Q: What are the two sequences?

A: The target, a short-chain dehydrogenase/reductase (SDR) from core chlorophytes, is: MQLRKRCTLQVAWLHFEQRVKVNLTAAFLLTEVLAPLMPPGDASVIHISSTRALQSEPNSEGYGAAKAGLVGLTHAQAASLAGVARVNCVCPGWIDTSGDAASLRPEDHAWHWTGSVGRPEDVAEIVAFLADGARSRFITGQQFVVDGGVSRRMTYPE

The starting 63-residue minibinder is: VRIIIIEEEGGLHIWVFLSDDDDDDNNHLIFFKMPRSHDSSPESIREAIKRLLRLLFHDDDDD

The predicted pose of the binder on its target:
């Protein structure tokens, strides 16, 4: 399938690079700036990726590549920062951040094997766990998918 | 860009939110926990992050 159309190669290139810059390059560089400032102890870095590291819609190559790249960056940084910080990655699925009367349908909730579309608290809780060395001392370099099971669902054409 | 630094008993919790002005779906969130240190004031950390992000996302035609 061809790329969504009508873009010159240069426009497509810049769009791809912008996605990589925001979602992947910045994550690496922020860690490079902050890691030297981390004293010995319970430092933690948590990348917020996405289930888009694992699943895609059309015309999202830069975003998908960057979010999947965060998974690789995570274990590479865990190796480089051994003794300094633990580095882990959370891949959220559909999280409702609307806060106002967003009309989620019952079938949107039921699509999730856990019974509902995710909430910001569902991400916040895993982040808090991974940040707390008393609870997660032996966890580094890992990916945690938080999506109510959606990415494990087989789907068929209708 | 949004930077939120929260002081906790175990150290600093730092959230950095990055977004592309053209597309709300192009955004990234990263979290850092820093143990407490005499050299790690919230203000100095915020400035280090801002300096990096200006370099990374600055339009070099508008100096």
């Amino acid at each position: 399938m061809q790329l969504r159309k009508r873009c010159t190669l240069q426009v497509a290139w810049l769009h791809f690079e912008q996605r990589v810059k925001v979602n992947l390059t910045a994550a690496f560089l922020l860690t490079e700036v902050l890691a030297p400032l981390m004293p010995p102890g319970d430092a933690s870095v948590i990348h917020i990726s996405s289930t888009r590291a694992l699943q895609s819609e059309p015309n999202s190559e830069g975003y998908g590549a960057a979010k999947a790249g965060l998974v690789g960056l995570t274990h590479a940084q865990a190796a480089s920062l051994a003794g300094v910080a633990r580095v882990n990655c959370v891949c959220p699925g559909w999280i409702d951040t609307s806060g106002d009367a967003a009309s989620l349908r019952p079938e949107d909730h039921a699509w999730h094997w856990t019974g509902s579309v995710g909430r910001p608290e569902d991400v916040a809780e895993i982040v808090a766990f991974l940040a707390d060395g008393a609870r997660s001392r032996f966890i580094t370099g890992q990916q945690f998918v938080v999506d109510g099971g959606v990415s494990r669902r087989m789907t068929y054409p209708e | 860009v949004r930077i939120i630094i929260i002081e906790e008993e175990g150290g600093l919790h730092i959230w950095v939110f990055l977004s592309d002005d053209d597309d709300d779906d192009n955004n990234h969130l990263i979290f850092f926990k820093m143990p407490r240190s005499h050299d790690s004031s919230p203000e100095s950390i915020r400035e280090a992050i801002k300096r990096l992000l200006r370099l990374l996302f600055h339009d070099d035609d508008d100096d």

Q: Where do they meet?

A: The binder's third strand pairs with target Ser44, Ile46 and Ile48, while its helix covers target Leu29, Leu30, Val33 and Leu34. An acidic binder loop lies near target Arg19. All structures and binding outcomes here are computed, not measured.

Q: Does the P35R variant still hold onto the target as well as before?

A: Yes, about as well, by prediction. Binder Pro35 ends the third strand against target Pro39, Gly41, Asp42 and Ala43. Arginine keeps only Pro39, so the others seem dispensable. The starting design stays.

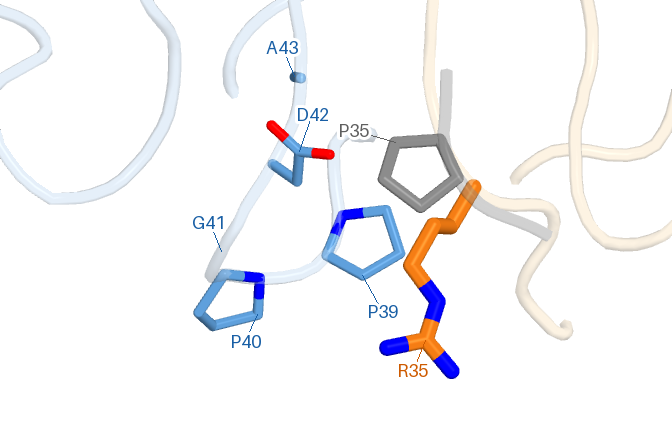
P35R near target Pro39 and Asp42, with the old side chain gray, the new orange and target residues blue. Dashes in these pictures mark polar contacts in a single prediction; only those that persist from model to model count as bonds in the text.

Q: Suppose H28A were present. Would this become a poorer binder?

A: No, a better one is predicted. In the binder's loop, His28 touches target Val22, Asn23 and Leu70 and hydrogen-bonds to Lys67. Alanine touches Ile48 instead, while binder Leu29 shifts toward target Asn23 and Ala26. The smaller residue may let the strand settle. This becomes the best design so far.

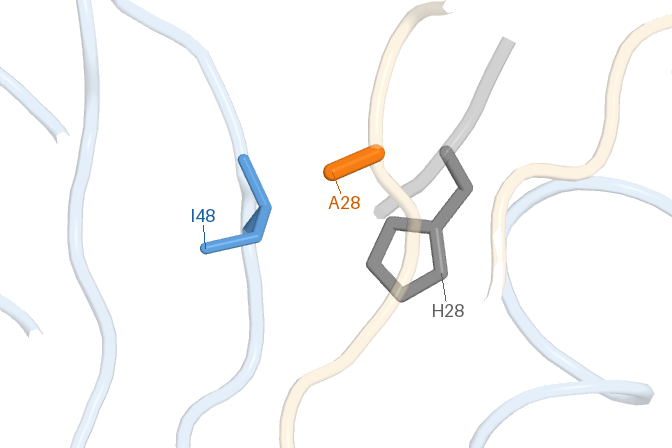
H28A beside target Ile48, with the old binder overlaid on the new pose.

Q: Does the binder bind better with L29E, I30V and K33R?

A: No, worse in the model. All lie in the pairing strand. Glu29 gives up leucine's contacts with target Asn23, Ala26 and Ala27, Val30 loses Val45 and His47, and Arg33 preserves the salt bridge to Asp42. Charge at 29 may suit this largely nonpolar surface poorly, but its effect is not isolated.

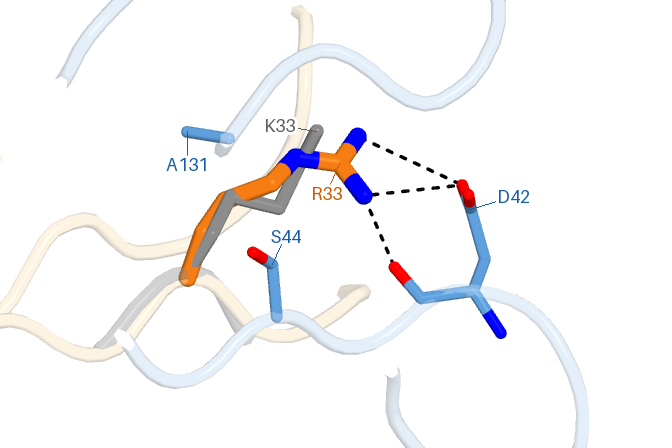
K33R with target Asp42, Ser44 and Ala131.

Q: Could K33D, P35A and I45P give a tighter hold?

A: No, a far looser hold is predicted, with no reliable placement of the binder, so contacts cannot explain it. Aspartate replacing the lysine that pairs with target Asp42 could repel it, and proline at 45 could disrupt the binder's helix.

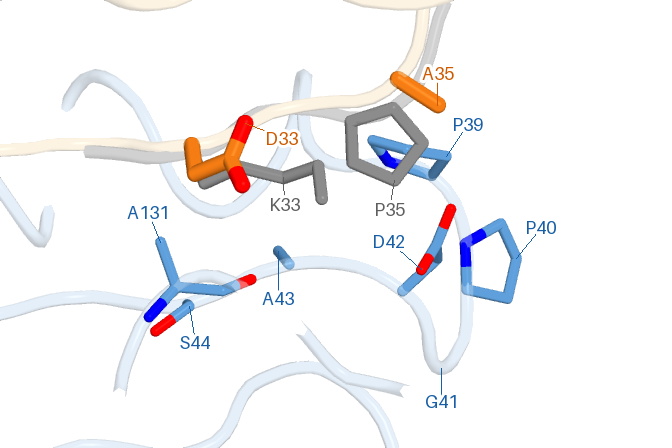
K33D and P35A with target residues including Asp42 and Ser44.

Q: With G11F, N27Q and M34F, does it still hold on as well?

A: Yes, and even better, the prediction says. Binder positions 11 and 27 gain steady contacts: Phe11 meets target Asp42, and Gln27 hydrogen-bonds to Tyr63. Phe34 keeps methionine's contacts with target Leu37 and Met38 and adds Ala43, though binder Lys33 loses its salt bridge. Broader coverage may help, but no substitution can take sole credit. All three carry forward in the best design so far.

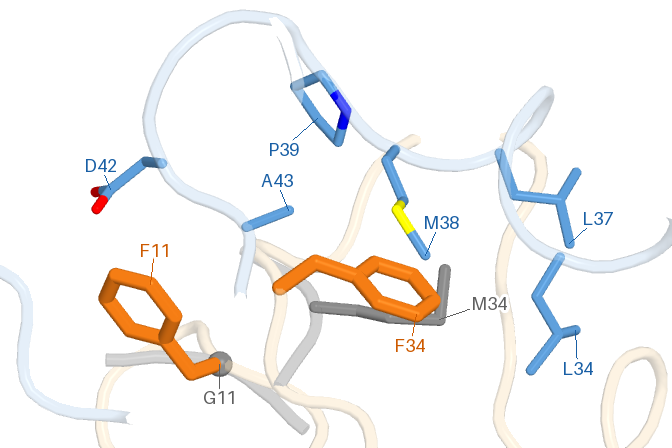
M34F and G11F with target Leu37, Met38, Asp42 and Ala43.

Q: Suppose W15L, D20H and F34M were present. Would binding be poorer?

A: Yes, poorer by prediction. Leucine in the binder's second strand loses tryptophan's reach to target Ile48 and Val127. His20 trades an Arg19 salt bridge for a hydrogen bond to Gln18, and Met34 loses Ala43. Reduced aromatic coverage is one plausible cause.

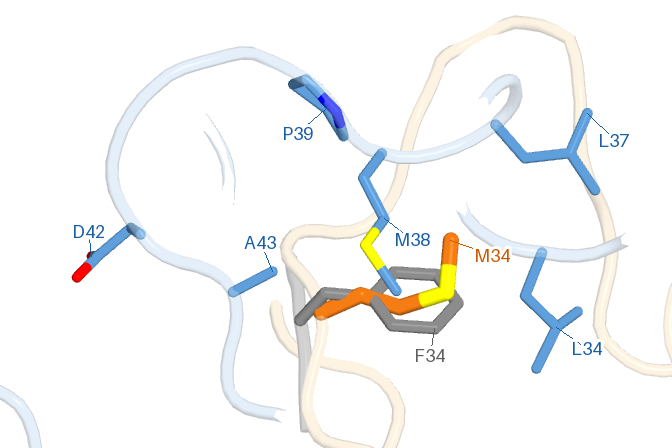
F34M near target Leu37, Met38 and Ala43.

Q: Does it bind better with D21P, I30V and F57L?

A: No, about the same is expected. Binder Pro21 rests against target Arg19 without aspartate's salt bridge, Val30 retains only His47, and Leu57 merely grazes Lys21 and Val22. Binder Ile45 and Leu56 gain contacts, perhaps compensating. These substitutions are not kept.

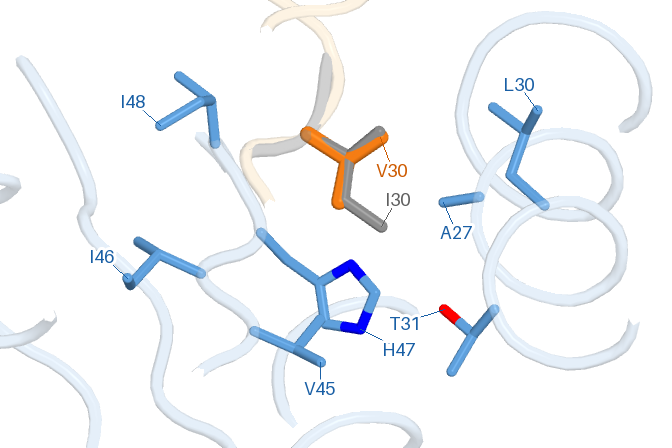
I30V near target Ala27, Val45 and His47.

Q: Could Q27R, I30V and P35R tighten the hold?

A: No, the modelled hold stays similar. Binder Arg27 loses the hydrogen bond to target Tyr63, Val30 again keeps only His47, and Arg35 forms a salt bridge with Asp42. Gains and losses may cancel, or each may matter little.

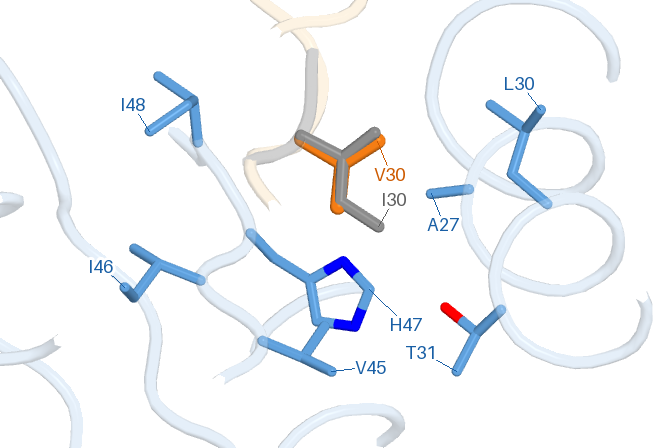
I30V with target Val45, Ile46 and His47.

Q: Does the D23N variant hold on as well as before?

A: Yes, just as well in the prediction. Neutral asparagine loses the salt bridge to target Arg19, but binder Asp20 and Asp21 also pair with that arginine, probably making Asp23 redundant. The best design so far is unchanged.

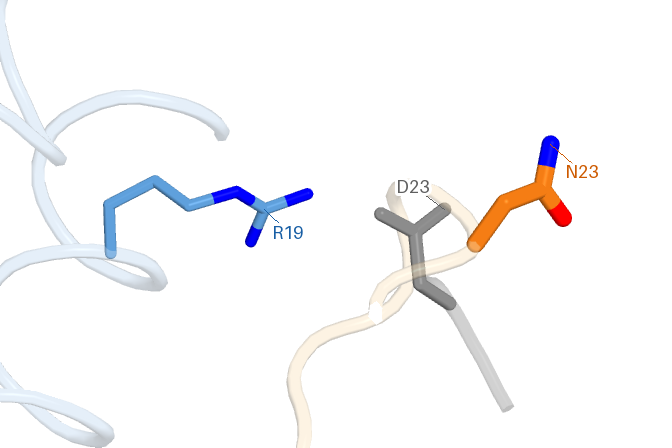
D23N beside target Arg19.

Q: Suppose L29F, F32Y and I45F were present. Would it be a poorer binder?

A: Yes, a far poorer one is predicted. Binder Phe29 leaves target Asn23, Ala26 and Ala27 for Ile48. Tyr32 keeps phenylalanine's contacts and hydrogen-bonds to Thr31, while Phe45 adds Leu37. The binder's loop loses its Tyr63 hydrogen bond and Asp20's salt bridge. Extra bulk may crowd the interface, though the contacts do not explain so large a drop.

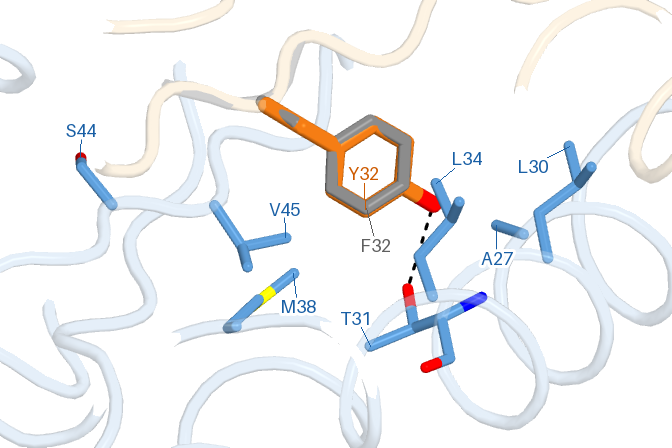
F32Y among target Leu30, Thr31, Leu34, Met38 and Val45.

Q: Does it bind better with A48R?

A: No, predicted binding is about the same. On the binder's helix, Ala48 hardly reaches target Val33, whereas arginine lies along Val33 and Leu37. Binder Gln27 meanwhile loses its hydrogen bond. The added contact brings no net benefit and is not kept.

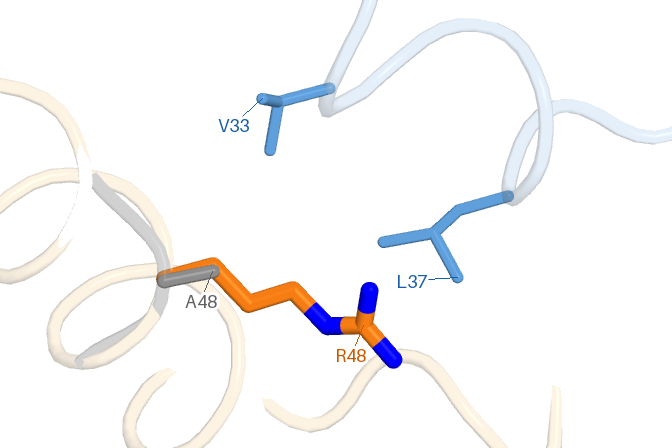
A48R beside target Val33 and Leu37.

Q: Could I30V alone give a tighter hold?

A: No, the computed hold stays similar. The shorter binder side chain loses target Ala27 and Val45 but retains His47. Valine seems sufficient, which points toward L29E or K33R in the earlier design combining them. Ile30 stays.

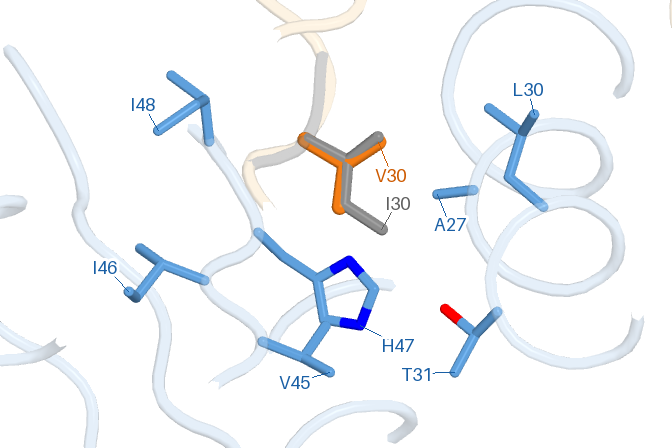
I30V alone, near target Ala27, Val45 and His47.

Q: Does the D63N variant still hold on as well?

A: Yes, the prediction is about level. Neither residue at the binder's C-terminus makes steady contact with the target, so this charge seems unimportant.

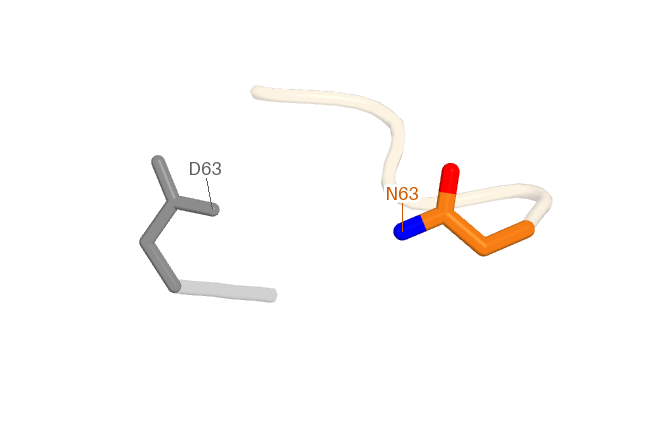
D63N, with the old binder overlaid on the new pose and no target residue close enough to draw.

Q: Suppose L29E, F31N and F57M were present. Would binding be poorer?

A: Yes, the model makes it poorer. Binder Glu29 again loses target Asn23, Ala26 and Ala27. Asn31 keeps the backbone pairing but loses phenylalanine's side-chain contacts with Ile46 and Ala131, and Met57 loses Lys21. Binder Trp15 also leaves target Ile48 and Val127. Pairing apparently needs nonpolar side chains to support it.

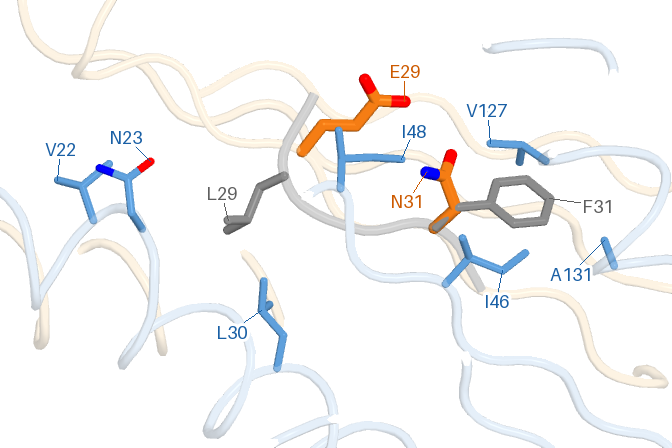
L29E and F31N with target Asn23, Ile46, Ile48, Val127 and Ala131.

Q: Does it bind better with D23E, Q27M and I49K?

A: No, far worse by prediction. Binder Glu23 loses the Arg19 salt bridge, and Met27 exchanges target Tyr63 for Ile48 and Ile95. On the helix, Lys49 loses isoleucine's contact with target Leu30, and binder Leu52 leaves Val33. Other substitutions at 23 and 27 are tolerated, so charge on the helix's hydrophobic face is the likeliest cause, though it is not tested alone.

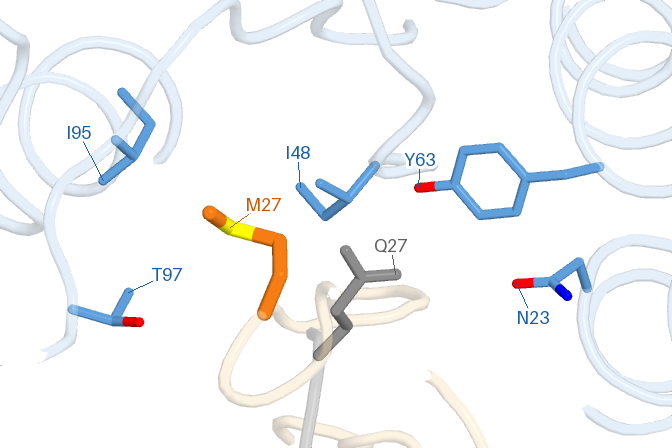
Q27M near target Ile48, Tyr63 and Ile95.

Q: Could L18V give a tighter hold?

A: No, a similar hold is expected. Valine in this binder loop touches target Val22 as leucine does, and binder Asp20 joins it there. Either hydrophobic residue seems adequate, and Leu18 stays.

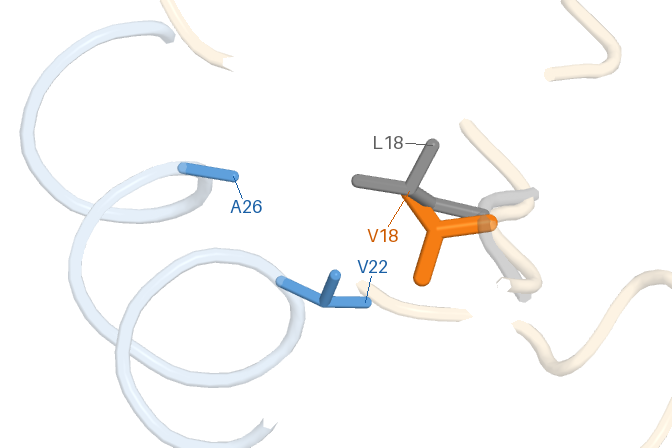
L18V near target Val22 and Ala26.

Q: Which design is best overall?

A: The one carrying H28A, G11F, N27Q and M34F, predicted to bind far better than the start, with a confidently modelled interface: VRIIIIEEEGFLHIWVFLSDDDDDDNQALIFFKFPRSHDSSPESIREAIKRLLRLLFHDDDDD

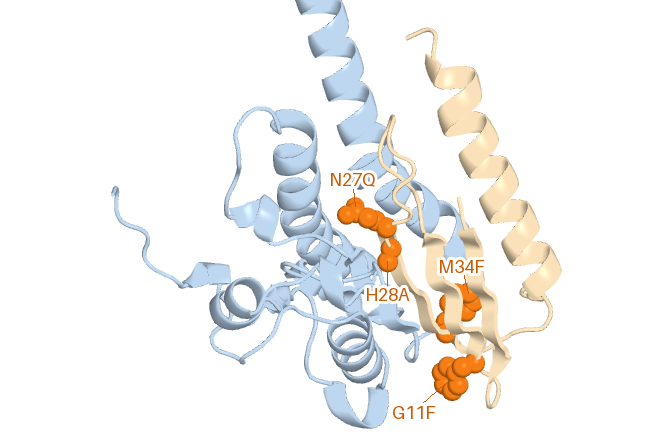
The final complex, with the target pale blue, the binder pale orange and side chains differing from the start as orange spheres.

Q: What does this target want from a binder?

A: The predictions favor a strand paired with target Ser44, Ile46 and Ile48, bearing nonpolar side chains: on the binder, leucine at 29, isoleucine or valine at 30, and phenylalanine at 31, 32 and probably 34, after a small residue at 28. They also favor Trp15 against target Ile48 and Val127, and a hydrophobic helix face, binder Ile45, Ile49, Leu52 and Leu56, over target Leu29 to Leu34. Acidic residues suit target Arg19, though individual salt bridges look expendable.

Judging from combined substitutions, the predictions argue against charge at binder 29 or 49, a polar residue at 31, an acid at 33, proline in the helix, and enlarging 29, 32 and 45 together.